User: The target is the peptidyl-prolyl cis-trans isomerase from PVC group, possibly one domain of it.
Target sequence: MTLIDLETTDLSQLQAVLETDKGQMRIGFFPEKAPKTVFNFLKLAQDGFYDGLLFHRVIKDFMVQGGCPNGSGTGGPGYTIDAEFNDTEHRRGVISMARSQDPNSAGSQFFIVHADHAGHLDGKYTAFGQLVEGEETLDAIATIDCEYSSTGERSVPVQPVRLQAVRIQSLGSGGEACDGEPAPGAQESGEDAPGGEANKNQDGGSDE
Starting binder, a minibinder: MDISEEELEEFLSNYPEEFIEKIIEVYKTGSFSSFTEEDMELYEELQENNPIFIFLLMEKNGIYIQ

Predicted structure:
Amino acid sequence: MTLIDLETTDLSQLQAVLETDKGQMRIGFFPEKAPKTVFNFLKLAQDGFYDGLLFHRVIKDFMVQGGCPNGSGTGGPGYTIDAEFNDTEHRRGVISMARSQDPNSAGSQFFIVHADHAGHLDGKYTAFGQLVEGEETLDAIATIDCEYSSTGERSVPVQPVRLQAVRIQSLGSGGEACDGEPAPGAQESGEDAPGGEANKNQDGGSDE
Amino acid sequence: MDISEEELEEFLSNYPEEFIEKIIEVYKTGSFSSFTEEDMELYEELQENNPIFIFLLMEKNGIYIQ
Repeated sequence: MTLIDLETTDLSQLQAVLETDKGQMRIGFFPEKAPKTVFNFLKLAQDGFYDGLLFHRVIKDFMVQGGCPNGSGTGGPGYTIDAEFNDTEHRRGVISMARSQDPNSAGSQFFIVHADHAGHLDGKYTAFGQLVEGEETLDAIATIDCEYSSTGERSVPVQPVRLQAVRIQSLGSGGEACDGEPAPGAQESGEDAPGGEANKNQDGGSDE
Repeated sequence: MDISEEELEEFLSNYPEEFIEKIIEVYKTGSFSSFTEEDMELYEELQENNPIFIFLLMEKNGIYIQ
């Protein structure tokens, strides 16, 4: 698995492959419209934050939502990012950030639009990318049987659907552009720091 | 397609105001205790056929995609 230096890479040249229990979805990004949001999503993905999380809220003909570390809709990465509202219309396949009443409350949770056009969301949620392949996977997730949530919404998948992993790929510019930066060999690293590791282990950053 | 506030209000006018208030109560409390069997049938049809309108009603009442 090759790490990409997100700080120095043109993010418009990157795509994410969401590997799910129902197949794969490939997402392209709009860093010119939502630069901090795209960076945040890609960083969380590369850190393994999304690995094994559920699509915990699914509404056919509206959207599928994931990225909550505890699977309840209440979790996030321990920080928020400011809104980057833009002119992207929330049409089928657009990926956008969930948020609370505070527009500057997005963290890790995202949704992918399943409606033809969820136009009421336009300008009110940060759209940051677009499905470029895997519409059949989106449909398979969106049409799973759901039961009522604790808030009375019919949106909880009866059988869990996992986002197994998110792989980041470069579109390539020729040669080896997809390799990412050379690891600095001195990874601060993933060696088992003896003792001084403060009784926590070295699992990778957002790994809980 | 954008759904205007007028379109939302027109859609909701097809339902008793008491029923709409019960939906809002369910979203705030998680409880269906005020629903009759008829209320539940209407709600299930609304969830199946018009989920975007339910979401717009919730957003108007301060409940967002969280």
Every structure and binding effect discussed here is computed; nothing has been measured. First mutant: p.Tyr27Met on helix 2 with p.Phe32Pro in the loop after it. Tighter or looser binding?

Advisor: Looser, by prediction. In the starting design, Tyr27 lies against the target's Glu153, and Phe32 against Tyr148 and Gly152. The mutant's contacts can't be modelled reliably. Both substitutions remove an aromatic ring, which may cost packing, but the pair doesn't show which matters more. The starting design remains the best design so far.

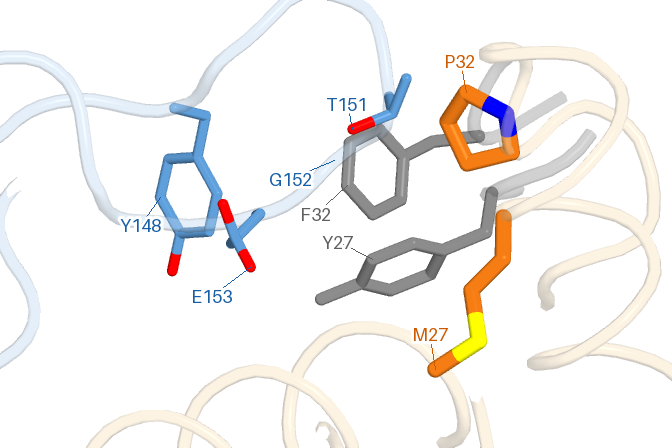
Binder substitutions p.Tyr27Met and p.Phe32Pro near target residues Tyr148, Thr151, Gly152 and Glu153, with old side chains gray, new ones orange and the target blue. These views use one predicted model apiece and draw its polar contacts as dashes; some don't hold up in repeat predictions, and the text doesn't count them.

User: Is binding to the target preserved in the p.Gln66Glu mutant, at the binder's last residue?

Advisor: Yes, it is predicted to be essentially preserved. Gln66 uses its backbone to hydrogen-bond the target's Gln65, and rests on Arg99 and Ser100. Glu66 does all of this too. The hydrogen bond comes from the backbone, so it probably depends little on the side chain. With no clear gain, the substitution isn't carried forward.

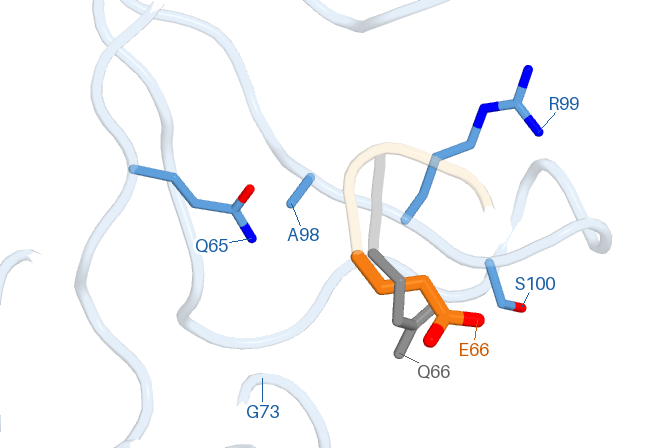
p.Gln66Glu beside target residues Gln65, Gly73, Ala98, Arg99 and Ser100.

User: Next, p.Asp2His near the start of the chain and p.Leu56Thr on helix 4. Would they disrupt binding?

Advisor: No, predicted binding looks about the same. Asp2 only grazes the target's His117 and Gly119; His2 forms a backbone-to-backbone hydrogen bond with His117 and sits against Gly119. Residue 56 touches His120 as either Leu or Thr. Elsewhere, binder Tyr43 loses Tyr148, and Gln47 loses its contacts with Arg154. Gains and losses may roughly cancel. Neither substitution is kept.

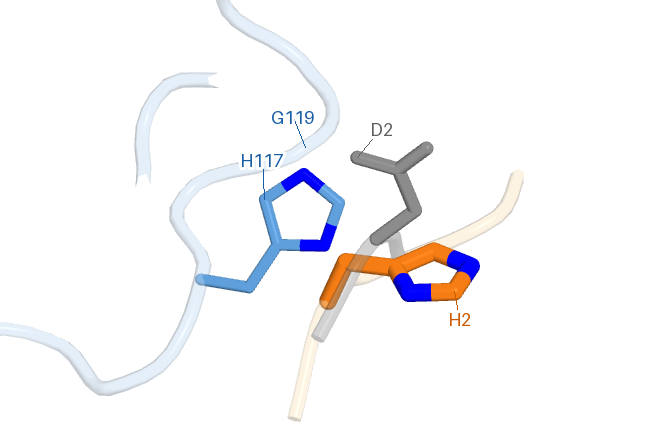
p.Asp2His beside target residues His117 and Gly119, with the old binder laid onto the new pose.

User: Tighter or looser with p.Glu44Ala on helix 3 and p.Ile65Gly in the C-terminal loop?

Advisor: Looser, according to the predictions. Glu44 has only a marginal contact with the target's Tyr148. Ile65 is far more involved: its side chain sits among Phe62, Ala98, Phe111, Leu121 and Tyr125, while its backbone hydrogen-bonds Arg99 and Tyr125. No trustworthy pose exists for the mutant. Gly has no side chain to fill that nonpolar site, a likely reason for the loss, though Ala44 could contribute. The best design so far stays unchanged.

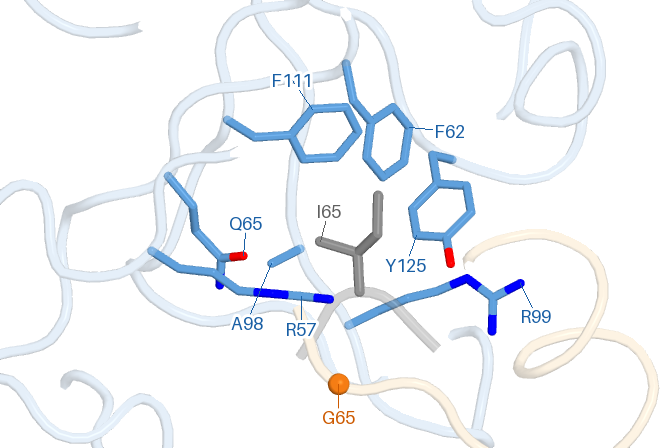
p.Ile65Gly, laid onto the earlier design's pose, near target residues Arg57, Phe62, Gln65, Ala98, Arg99, Phe111 and Tyr125.

User: What about a gentler change there, p.Ile65Val, joined by p.Tyr64Ile? Is binding preserved?

Advisor: No, it's predicted to be reduced. Tyr64 lies along the target's Arg99, Ser100, Gln101 and Tyr125, next to Ile65 in its nonpolar site. Again the mutant's contacts are uncertain. Val is slightly smaller than Ile, and Ile64 lacks Tyr's ring and hydroxyl, so lost packing is plausible at either position. The pair can't separate them, and neither is kept.

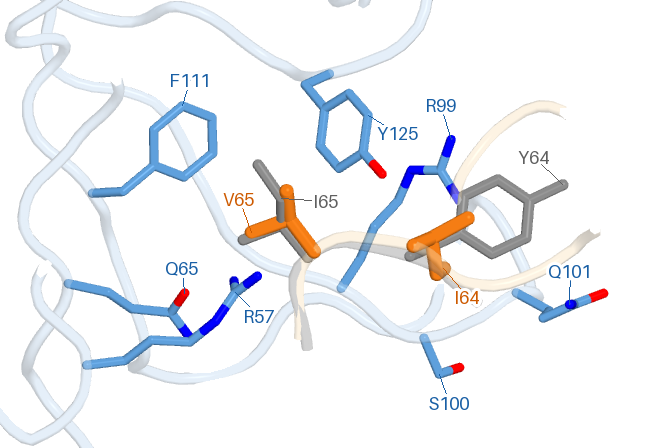
p.Tyr64Ile and p.Ile65Val near target residues Arg57, Gln65, Arg99, Ser100, Gln101, Phe111 and Tyr125.

User: Back on helix 3, would p.Glu44Asp alone disrupt binding?

Advisor: No, it's predicted to enhance binding. Glu44 barely meets Tyr148, whereas Asp44 hydrogen-bonds it and forms a salt bridge with the target's Arg154. The acid is retained on a shorter side chain, which seems to suit this spot better. Some contacts are lost elsewhere, including the salt bridge between binder Glu59 and target Lys124. Asp44 is carried forward in the new best design so far.

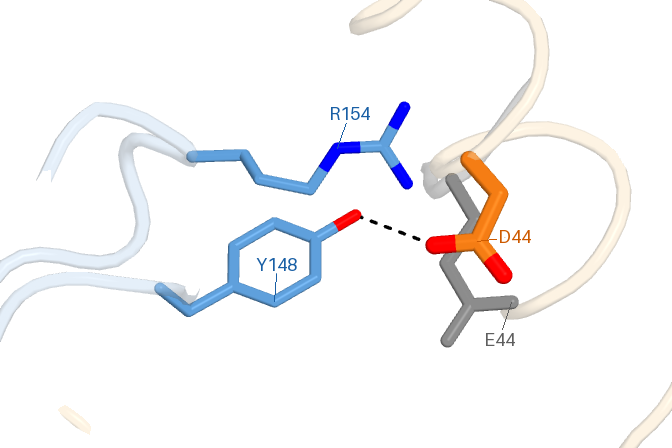
p.Glu44Asp beside target residues Tyr148 and Arg154.

User: Adding p.Asp2Glu and p.Phe32Met to that design: tighter or looser?

Advisor: Neither, really; the prediction is about even. Asp2 sits near the target's Asp122, a like charge, and Glu2 has no lasting contact. Phe32 touches Tyr148 and Gly152; Met32 touches Thr151 and Gly152. Binder Tyr43 loses its hydrogen bond to Gly152's backbone, while Tyr27 gains one to Glu153. Such trade-offs may explain the even result. Neither substitution is carried forward.

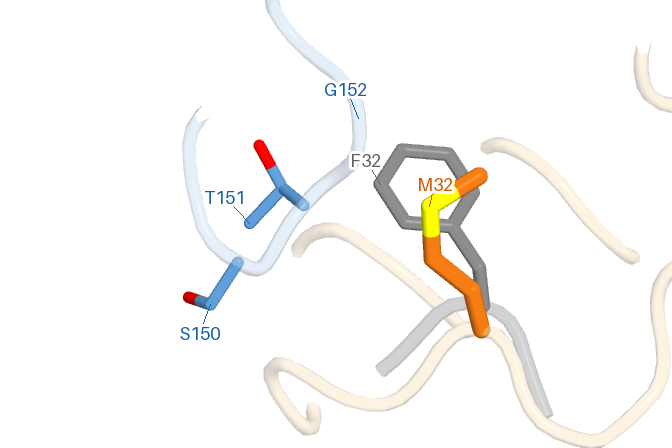
p.Phe32Met near target residues Ser150, Thr151 and Gly152, with the old binder laid onto the new pose.

User: Now helix 4: p.Ile52Leu with p.Leu56Met. Is binding preserved?

Advisor: Preserved and greatly improved, by prediction. Ile52 packs against the target's Phe62 and His120; Leu52 keeps both and adds Ala118. Residue 56 stays on His120 as Met. The gain comes despite the loss of Asp44's salt bridge with Arg154 in this model. Better nonpolar packing by Leu52 is a reasonable inference, but the two substitutions aren't tested apart. Both are kept.

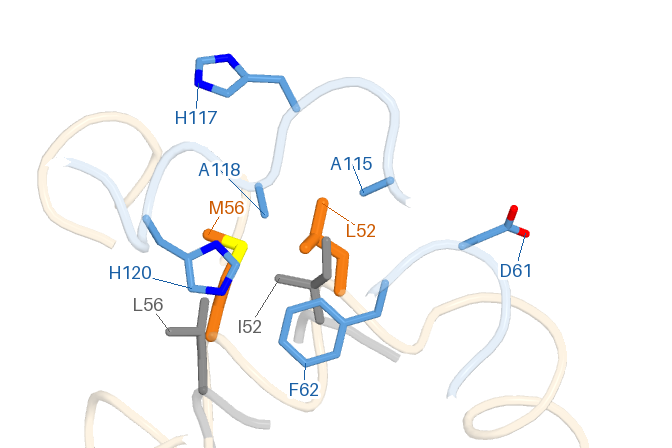
p.Ile52Leu and p.Leu56Met near target residues Asp61, Phe62, Ala115, His117, Ala118 and His120.

User: Would p.Met1Asn and p.Phe32Ile disrupt binding?

Advisor: No, the predictions show improved binding. Met1 has no lasting contact, and Asn1 only brushes the target's His117. Phe32 touches Tyr148 and Gly152; Ile32 trades Tyr148 for Thr151. Tyr43 also loses Tyr148 and its hydrogen bond to Gly152's backbone, gaining packing on Gly152 and Glu153. These mixed changes don't clearly explain the gain, and the credit is shared. Both substitutions join the best design so far.

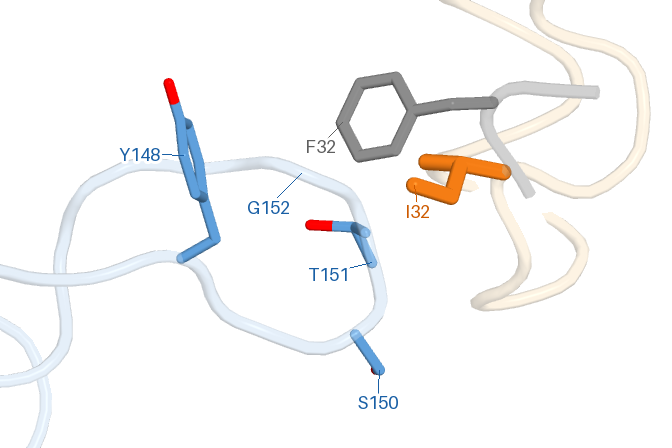
p.Phe32Ile near target residues Tyr148, Ser150, Thr151 and Gly152.

User: Tighter or looser after p.Glu59Asp, on helix 4?

Advisor: Tighter, by prediction. Glu59 packs on the target's His120 and Lys124 and forms a salt bridge with that lysine. Asp59 does exactly the same, so the acid's role survives the shortening, but the contacts don't show why the shorter acid ranks higher. As the only substitution here, it does account for the predicted gain. Asp59 is kept.

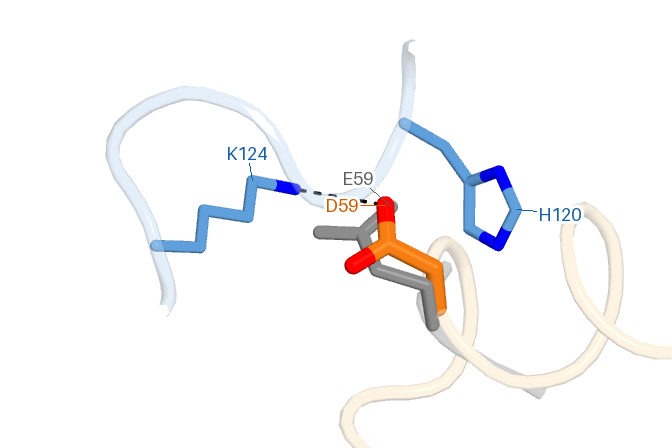
p.Glu59Asp beside target residues His120 and Lys124.

User: Then p.Glu17Lys on helix 2 and p.Asp39Gln on helix 3. Is binding preserved?

Advisor: Preserved and improved, the predictions say. Yet neither position has a lasting contact with the target, before or after. Small shifts appear elsewhere: Val26 and Ile32 move from Thr151 to Gly152, and Tyr27 packs on Glu153. The contacts don't really explain the improvement, nor can it be assigned to one substitution. Both are carried forward.

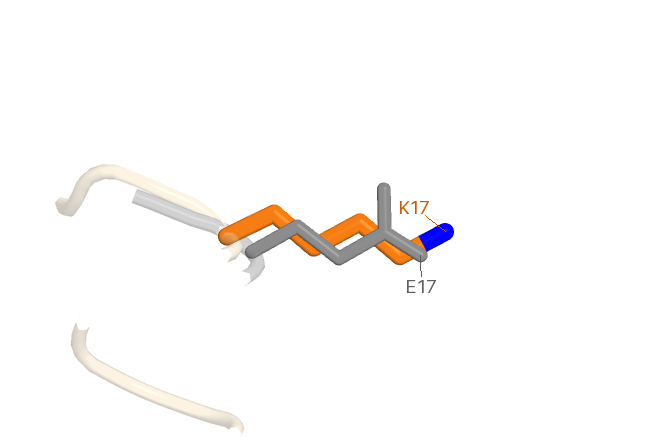
p.Glu17Lys, with no target residue close enough to be drawn.

User: Returning to helix 4, would p.Leu52Ile with p.Phe55Ser disrupt binding?

Advisor: No, binding looks largely undisturbed in the predictions. Ile52 keeps Leu52's contacts with the target's Phe62, Ala115 and Ala118, and adds His120. Phe55 packs on Ile59 and Phe62; Ser55 loses Ile59 but hydrogen-bonds His120. That polar contact may offset lost nonpolar packing. The pair brings no clear gain, so Leu52 and Phe55 stay.

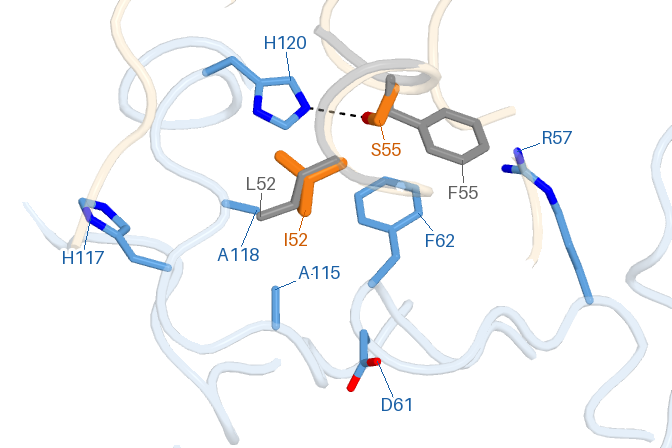
p.Leu52Ile and p.Phe55Ser near target residues Arg57, Asp61, Phe62, Ala115, His117, Ala118 and His120.

User: Tighter or looser with p.Leu8Phe on helix 1 and p.Met58Lys on helix 4?

Advisor: Much looser, by prediction. Neither Leu8 nor Met58 has a lasting contact, and Phe8 gains none. Lys58 forms a salt bridge with the target's Glu153 but also sits near Arg57, another positive charge. Tyr27 loses its contacts with Glu153. Repulsion from Arg57 may outweigh the new salt bridge, though this pair leaves Phe8's share open. Neither is kept.

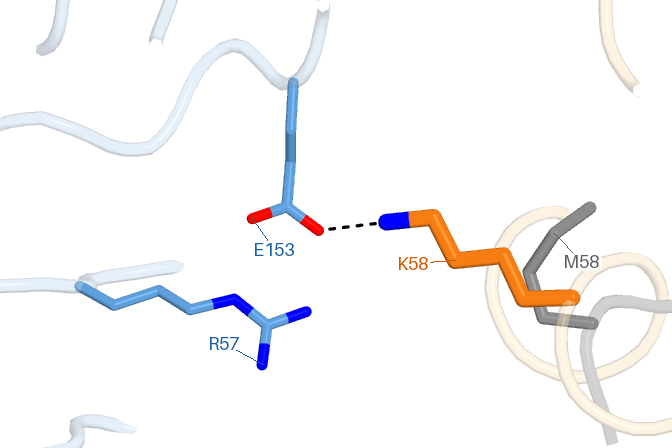
p.Met58Lys beside target residues Arg57 and Glu153.

User: And p.Leu52Tyr with p.Phe55Glu: is binding preserved?

Advisor: No, it's predicted to be greatly reduced. Tyr52 hydrogen-bonds His120 and the backbone of His117, but loses Leu52's packing on Phe62 and Ala115. Glu55 forms a salt bridge with the target's Arg57, yet loses Ile59 and comes near the like-charged Glu153. The new polar contacts seem not to repay the lost nonpolar ones. The pair can't apportion blame, and the best design so far stands.

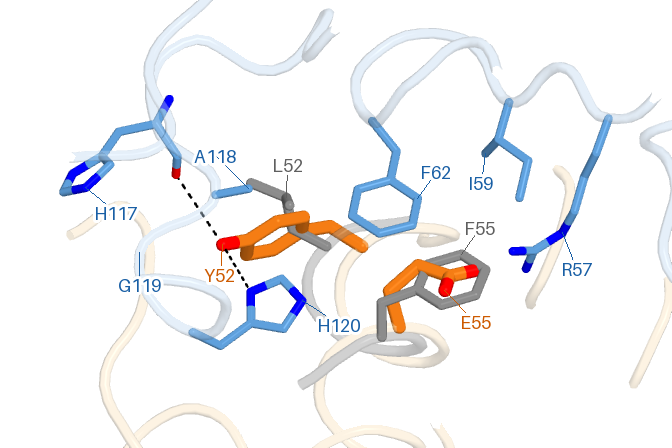
p.Leu52Tyr and p.Phe55Glu near target residues Arg57, Ile59, Phe62, His117, Ala118, Gly119 and His120.

User: Would p.Met58Lys disrupt binding on its own?

Advisor: Yes, binding is predicted to be badly disrupted. Met58 has no lasting contact to lose, and the mutant's own pose is unreliable. Still, this shows that Lys58 is enough for a large predicted loss without Phe8. Its positive charge near the target's Arg57 remains a plausible cause. Met58 stays.

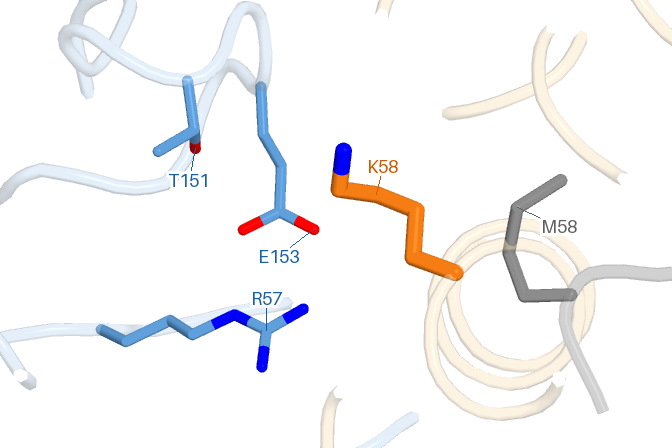
p.Met58Lys, laid onto the earlier design's pose, near target residues Arg57, Thr151 and Glu153.

User: Which design is best overall?

Advisor: The one carrying p.Met1Asn, p.Glu17Lys, p.Phe32Ile, p.Asp39Gln, p.Glu44Asp, p.Ile52Leu, p.Leu56Met and p.Glu59Asp. It is predicted to bind far better than the starting design.
Final design: NDISEEELEEFLSNYPKEFIEKIIEVYKTGSISSFTEEQMELYDELQENNPLFIFMLMDKNGIYIQ

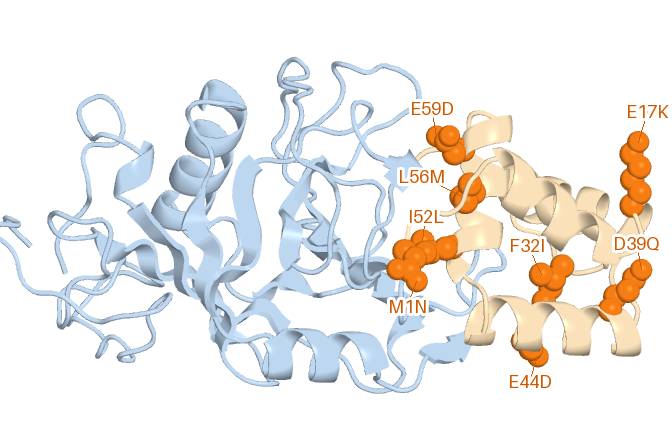
The whole final complex, with the target pale blue, the binder pale orange and the side chains that differ from the start as orange spheres.

User: So what does this target want from a binder?

Advisor: The predictions favor a nonpolar core with well-placed acids around it. Ile65 is the residue to keep: it fills a site lined by Phe62, Phe111, Leu121 and Tyr125, and both mutants that replace it look worse, though each carries a second change. Tyr64 beside it is also best kept, with the same caution.

On helix 4, position 52 suits Leu or Ile against Phe62 and the nearby alanines; Tyr appears only in a much weaker pair. Phe55 fits the same nonpolar patch; Ser seems tolerable alongside Ile52, while Glu belongs to that weaker pair. Met56 rests on His120 and arrives with the large gain shared with Leu52.

For charge, Asp is favored over Glu at both 44, near Tyr148 and Arg154, and 59, near Lys124. Each is tested alone. Avoid Lys at 58, close to Arg57.

In the loop at 32, Ile is part of an improving pair, Met of an even one and Pro of a losing one. Position 66 accepts Gln or Glu. The gain shared by Lys17 and Gln39, away from the interface, is a reminder that contacts alone don't explain every prediction.